# Mutating a minibinder against MepB

The target is the MepB protein from Bacteroidota.

Target sequence: MMNSFHSDLKVAKELVYDKCDFDFTNPILNSESVEYGACKFILNGKTVQHRISKITPTKTGQFVTIWKRNKNGITEPFDISDDLDFIIITARSGDNFGQFIFPKSVLADKGIITRNGKEGKRGIRVYPPWDNATNKQAIKTQSWQIKYFLTIKNDDSFDFDLAKRLIT

Starting binder: MKTKTKKLTGKYPSKEAAIAAGIEFAKSLGVKVPSDDDVDEDDDPNGLIFIFDDDDDTIVVILEFEIEE

The two are predicted to dock like this:
Amino acid sequence: MMNSFHSDLKVAKELVYDKCDFDFTNPILNSESVEYGACKFILNGKTVQHRISKITPTKTGQFVTIWKRNKNGITEPFDISDDLDFIIITARSGDNFGQFIFPKSVLADKGIITRNGKEGKRGIRVYPPWDNATNKQAIKTQSWQIKYFLTIKNDDSFDFDLAKRLIT
Amino acid sequence: MKTKTKKLTGKYPSKEAAIAAGIEFAKSLGVKVPSDDDVDEDDDPNGLIFIFDDDDDTIVVILEFEIEE
């Protein structure tokens, strides 16, 4: 039934990964998290956990789940020891579209994945550059997150050099 | 296993009242033992994220609220 990955991931693959000649292999879909576009894959030999973020009723930014499940089915944050190189989060708002490409090291430094017993997070808010963050914490969060954001356009203005730098 | 997300808004006299409302909403969905331990931090002080593991499912409640004056 769910044999293909989310359409927005397909758009990112066609507009970025294929055009950059990145090797996209071994996609594994997670049927339980279809609404968050959960998919694990290999991109240029790097292990990726992928999600789709969601717009929420009134607050700026978008929410996304970023968890794994233990053997008892309980959600928990990813860990620095997990087989994962990037968490990639696809975001859309109308015609605005792009991906956050977060390296494991950045996720650990920001406390998003568990390291040295300090528990990470099971969900986060992301702030694409088109969101107008106004509270102090959201502005601070957006300021570091946008360093890892790739705006995706189907035209000559797309920054292929940035895409290649983020996927290393 | 399935993840379901519910998005809510509301006005409450306090953050504690908003938390209680999120917990009562989870009970109405059949979550067996919801508690304030299921609340995750949001960047916005008037945003609450509840993540409830319930048997084979996970229920996410996003509650974005205003404080009553």

All structures and effects on binding here are computed predictions, plausible but unmeasured.

## 1. D38N and F65Y

With D38N and F65Y, predicted affinity is maintained, and the starting design remains the baseline. Binder position 38 only grazes target R122 with either side chain, and Y65 gives up a marginal contact with target K59. Both positions seem peripheral.

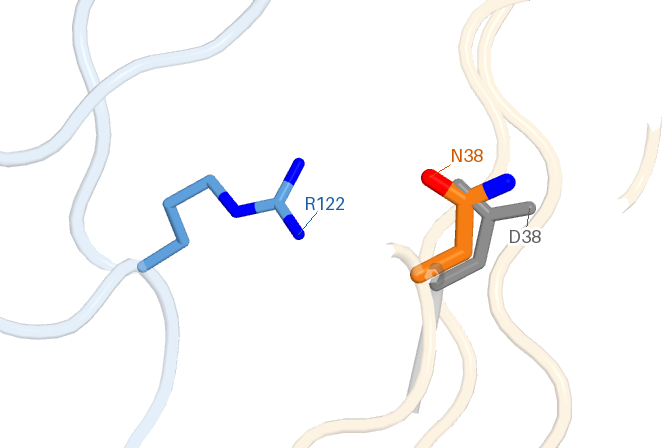
D38N beside target R122, with the old side chain gray, the new one orange and target residues blue. Dashes in these pictures mark polar contacts in a single prediction; the text goes by what most predictions agree on, which may be fewer bonds.

## 2. D42V and T58E

For predicted binding, D42V with T58E is severely detrimental, and we keep neither. Binder D42 forms a salt bridge with target R125, while binder T58 rests against target W67 and hydrogen-bonds to R69. Valine cannot form that bridge, but the candidate has no reliable docking to show which mutation matters.

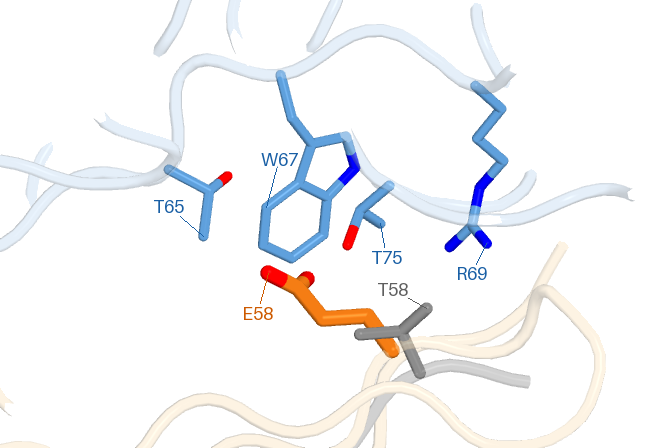
T58E laid onto the earlier pose, near target T65, W67, R69 and T75.

## 3. D42R and I49V

Versus the baseline, D42R with I49V is predicted to bind far worse and is dropped. Arginine might repel target R125, and valine would have less reach toward target F63, which binder I49 contacts. The placement is again too uncertain to check either idea.

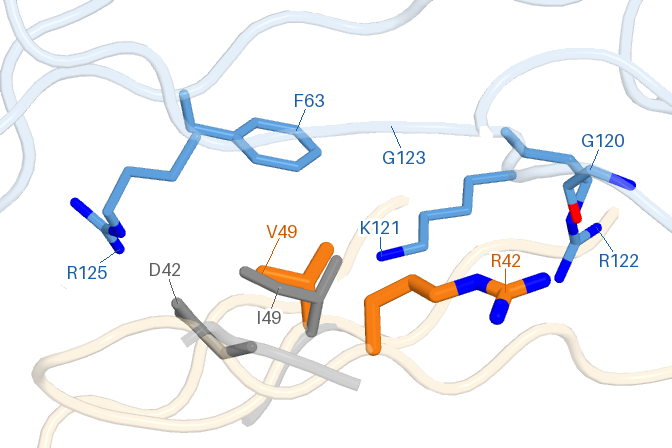
D42R and I49V laid onto the earlier pose, near target F63, R122 and R125.

## 4. D43N and I51T

The D43N/I51T variant is expected to bind much less strongly, so the baseline stands. Binder D43 hydrogen-bonds to target Y127 and T141, whereas N43 merely brushes them. Binder T51 retains the isoleucine's contacts with target W67 and R122, but is smaller and more polar. Either change could be costly.

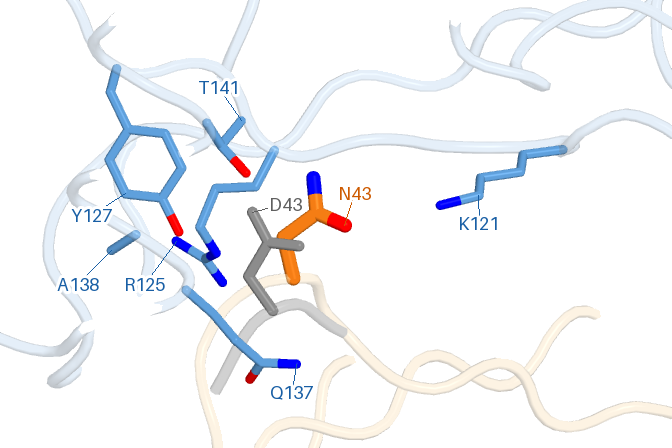
D43N among target R125, Y127, Q137, A138 and T141.

## 5. T3I

With T3I, predicted affinity worsens, and threonine stays. In the binder's first strand, isoleucine preserves the backbone pairing with target E32 and the packing against Y36 and W67. It cannot make the side-chain hydrogen bond to E32, which suggests that a polar group helps here.

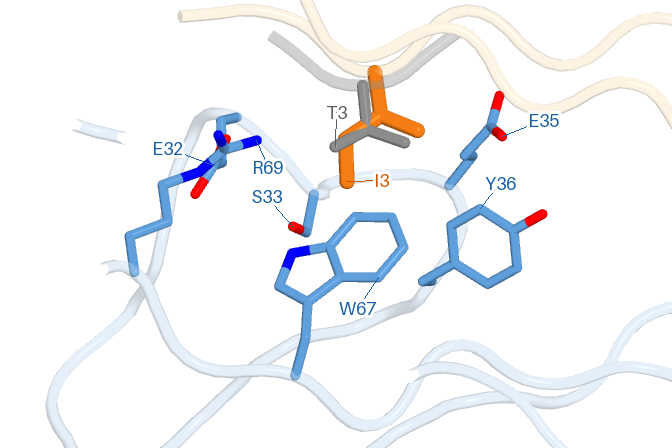
T3I near target E32, S33, Y36 and W67.

## 6. T5N

For modelled binding, T5N is strongly detrimental and is set aside. Asparagine still hydrogen-bonds to target E35 and Y36, but the backbone bond to E35 goes, as does the bond from binder K7 to target I55. Threonine's β-branched shape may steady this strand, though the contacts hardly explain so large a loss.

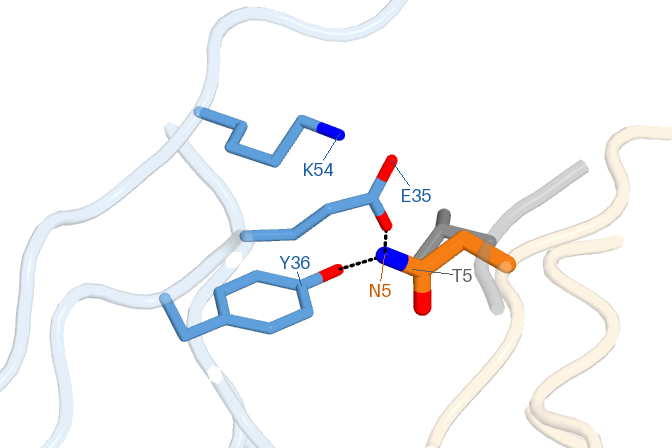
T5N near target E35, Y36 and K54.

## 7. D40Q

Versus the baseline, D40Q is predicted to bind better, and it becomes the new baseline. This position in the binder's second strand trades a salt bridge with target R122 for hydrogen bonds to the backbone of R122 and G123. The longer amide presumably finds a firmer hold there than a flexible arginine offers.

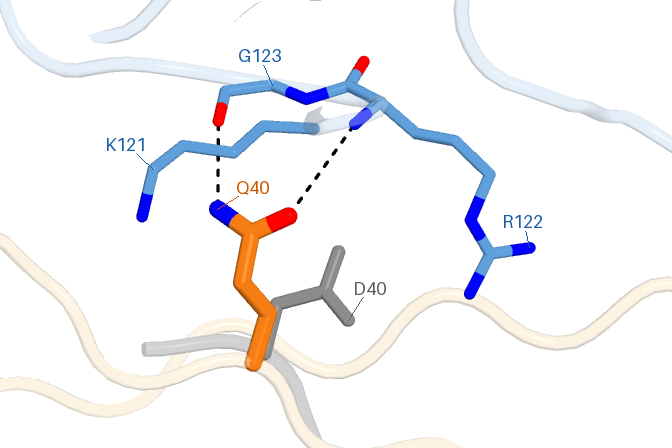
D40Q beside target K121, R122 and G123.

## 8. D38G and D42E

The D38G/D42E variant is expected to bind far less strongly, and neither mutation is kept. Binder E42 retains the bridge to target R125 and adds one to K59, but neighboring D43 loses its hydrogen bonds to target Y127 and Q137. The extra methylene may displace the loop, or G38 may loosen the binder.

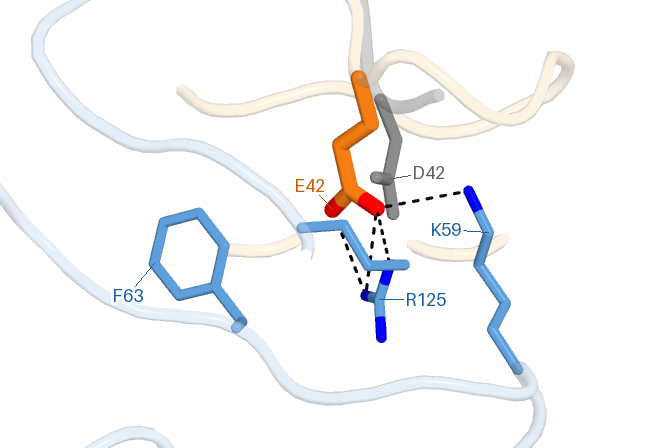
D42E with target K59, F63 and R125.

## 9. D38N and G47S

With D38N and G47S, predicted affinity improves, and both join the baseline. Binder N38 makes no lasting contact, while S47, in the third strand, adds a hydrogen bond to target R125 that glycine could not make. That bond is a plausible contributor, although neither mutation is tested alone.

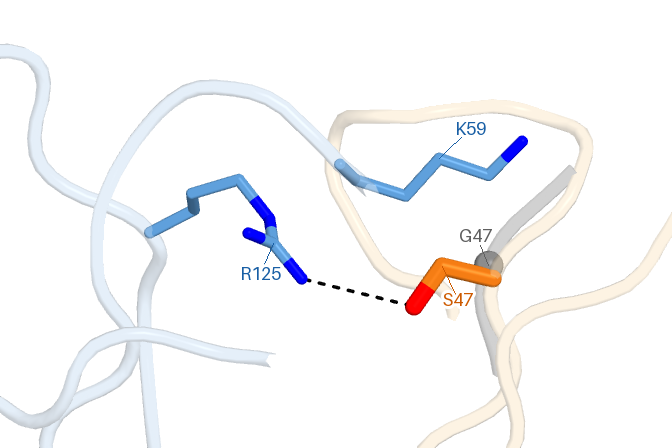
G47S near target K59 and R125.

## 10. T58E

For predicted binding, T58E alone is severely detrimental and is discarded. The binder's glutamate hydrogen-bonds to target T65 and W67 in place of R69. The whole binder shifts, and its T3 loses the backbone pairing with target E32. A long, charged side chain apparently fits poorly here, which could also account for candidate 2.

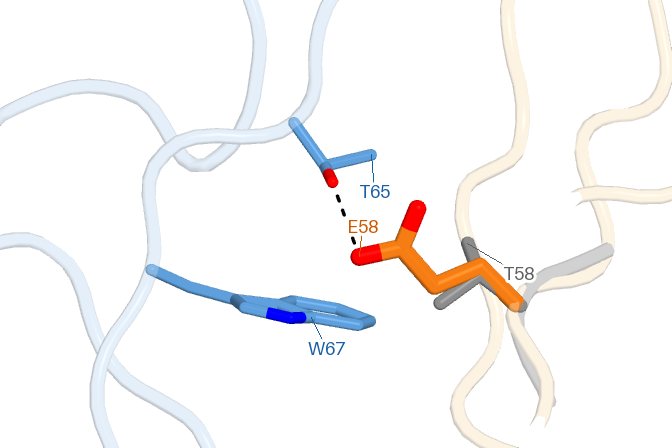
T58E near target T65 and W67, with the old binder laid onto the new pose.

## 11. K7Y and I49F

Versus the baseline, K7Y with I49F is predicted to bind better, and both are carried forward. Binder Y7 gives up the lysine's bond to the target I55 backbone and lies against T56 as well as P57. Binder F49 keeps target F63 and also reaches I124. Both rings plausibly bury more surface, but their contributions cannot be separated.

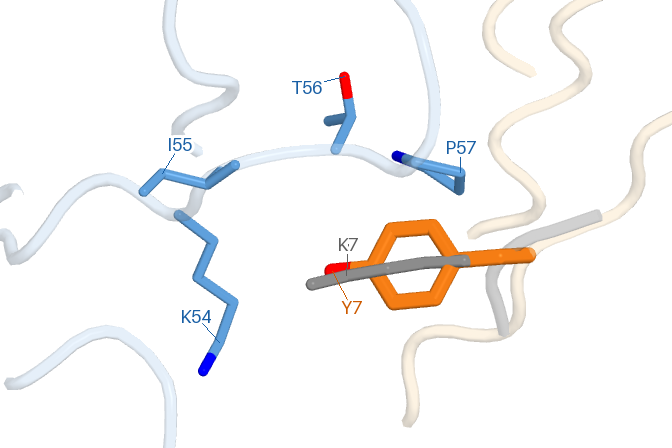
K7Y alongside target K54, I55, T56 and P57.

## 12. I51A and F65I

The I51A/F65I variant is expected to bind less strongly and is not adopted. Binder A51 still touches target W67 but no longer R122. I65 gains a backbone bond to target K59, while binder D44 loses its salt bridge there. As in candidate 4, shrinking I51 may cost packing, though neither candidate isolates it.

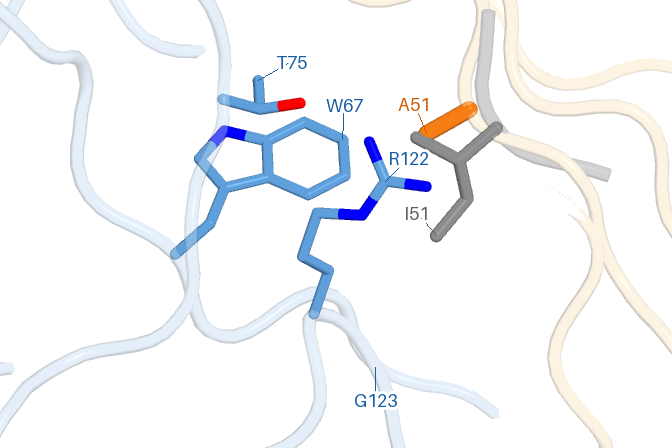
I51A near target W67, T75, R122 and G123.

## 13. F49L

With F49L, predicted affinity worsens, so phenylalanine stays. Leucine keeps target F63 but touches G123 instead of I124, and binder D43 loses its bond to target Y127. This single mutation suggests that an aromatic ring fills the site better than a smaller aliphatic group.

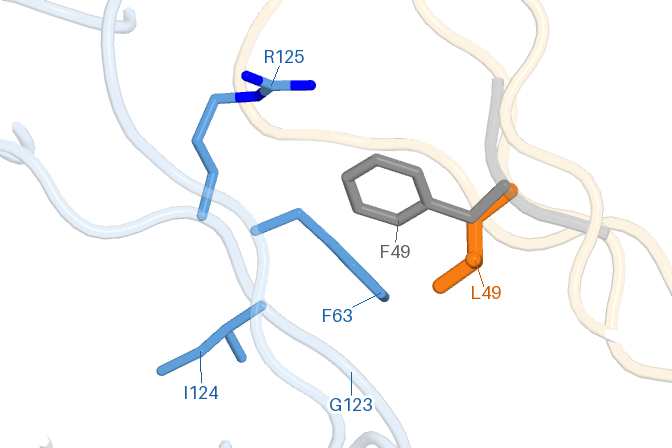
F49L among target F63, G123, I124 and R125.

## 14. M1V and T3N

For modelled binding, M1V with T3N is roughly neutral, leaving the baseline unchanged. Binder V1 abandons target R69 and G73. N3 loses the packing against target Y36 and W67, but hydrogen-bonds to R69 and the E32 backbone. Unlike isoleucine, it remains polar, which may help it compensate.

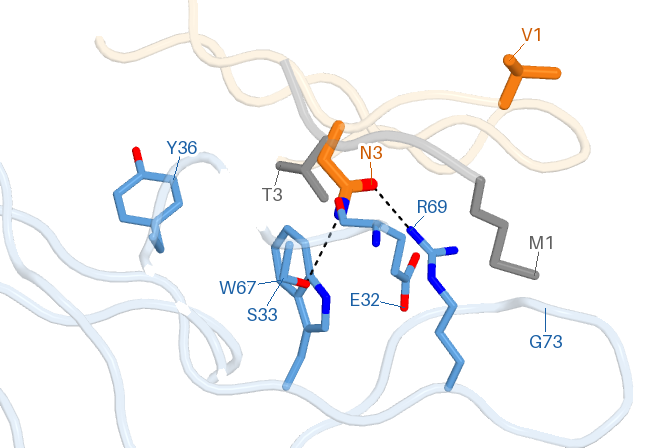
M1V and T3N near target E32, S33, Y36, W67, R69 and G73.

## 15. D44N and F49Y

Versus the baseline, D44N with F49Y is predicted to bind about equally well, and we keep neither. Binder N44 exchanges the salt bridge to target K59 and the bond to N135 for hydrogen bonds to Y127 and the T60 backbone. Binder Y49 stays against target F63 and bonds to the G123 backbone. Gains and losses may cancel.

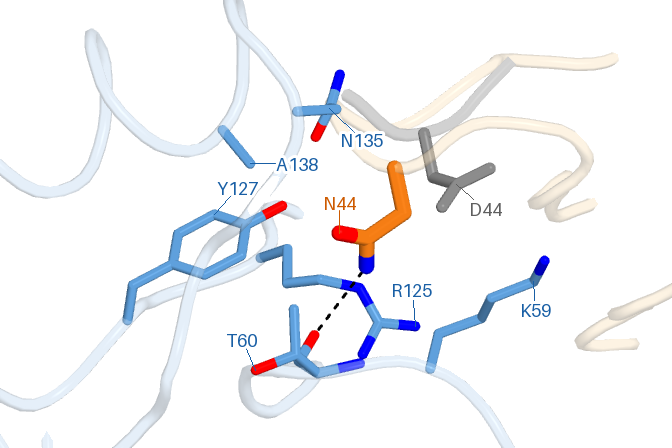
D44N near target K59, T60, Y127 and N135.

## 16. S47Q and E64N

The S47Q/E64N variant is expected to bind far less strongly and is dropped. Binder Q47 still hydrogen-bonds to target R125. In the fourth strand, the shorter, neutral N64 loses the glutamate's salt bridge to R125 and its bonds to target T56 and the T58–K59 backbone. That loss could explain the result, as could crowding by Q47.

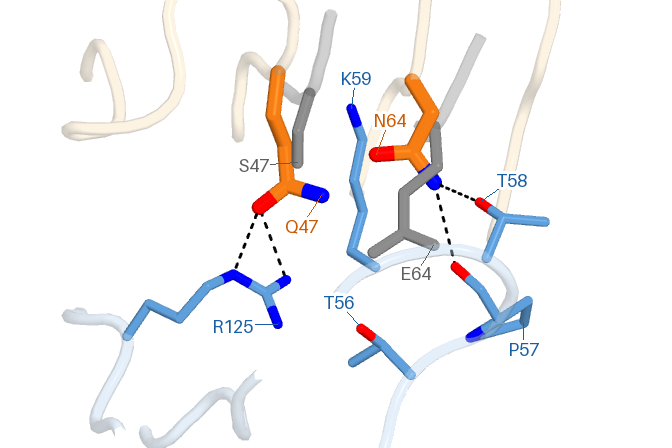
E64N and S47Q near target T56, P57, T58, K59 and R125.

## What the predictions favor

The best design is candidate 11, carrying K7Y, D38N, D40Q, G47S and I49F. It is predicted to bind far better than the start, with a confidently modelled interface.

Final binder: MKTKTKYLTGKYPSKEAAIAAGIEFAKSLGVKVPSDDNVQEDDDPNSLFFIFDDDDDTIVVILEFEIEE

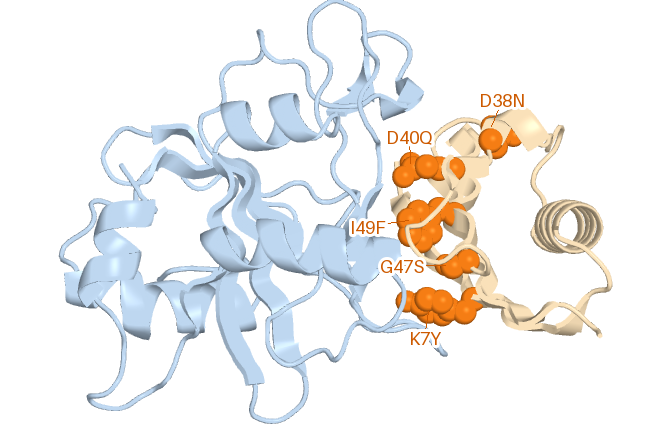
The final complex, with the target pale blue, the binder pale orange and side chains that differ from the start as orange spheres.

The predictions favor a nonpolar patch on the binder's strands against target F63 and W67, with an aromatic at 49, isoleucine at 51 and a compact threonine at 58. Binder V60 and I62 complete the patch but are never varied. Along the first strand, they favor a polar residue at 3 by target E32, threonine at 5 by E35 and Y36, and possibly tyrosine at 7 over P57.

Around the patch, the target's basic residues are met by precisely placed polar groups. Binder D42, S47 and E64 converge on target R125, and the untested D53 bridges R69 and R122. Binder D43 holds target Y127 and T141. Charge is not always preferred: glutamine beats aspartate at 40, where it reaches the target backbone.

The clearest things to avoid are glutamate at binder position 58, asparagine at 5, isoleucine at 3 and leucine at 49. Replacing D42, D43, I51 or E64 also looks risky, though that evidence comes only from paired mutations.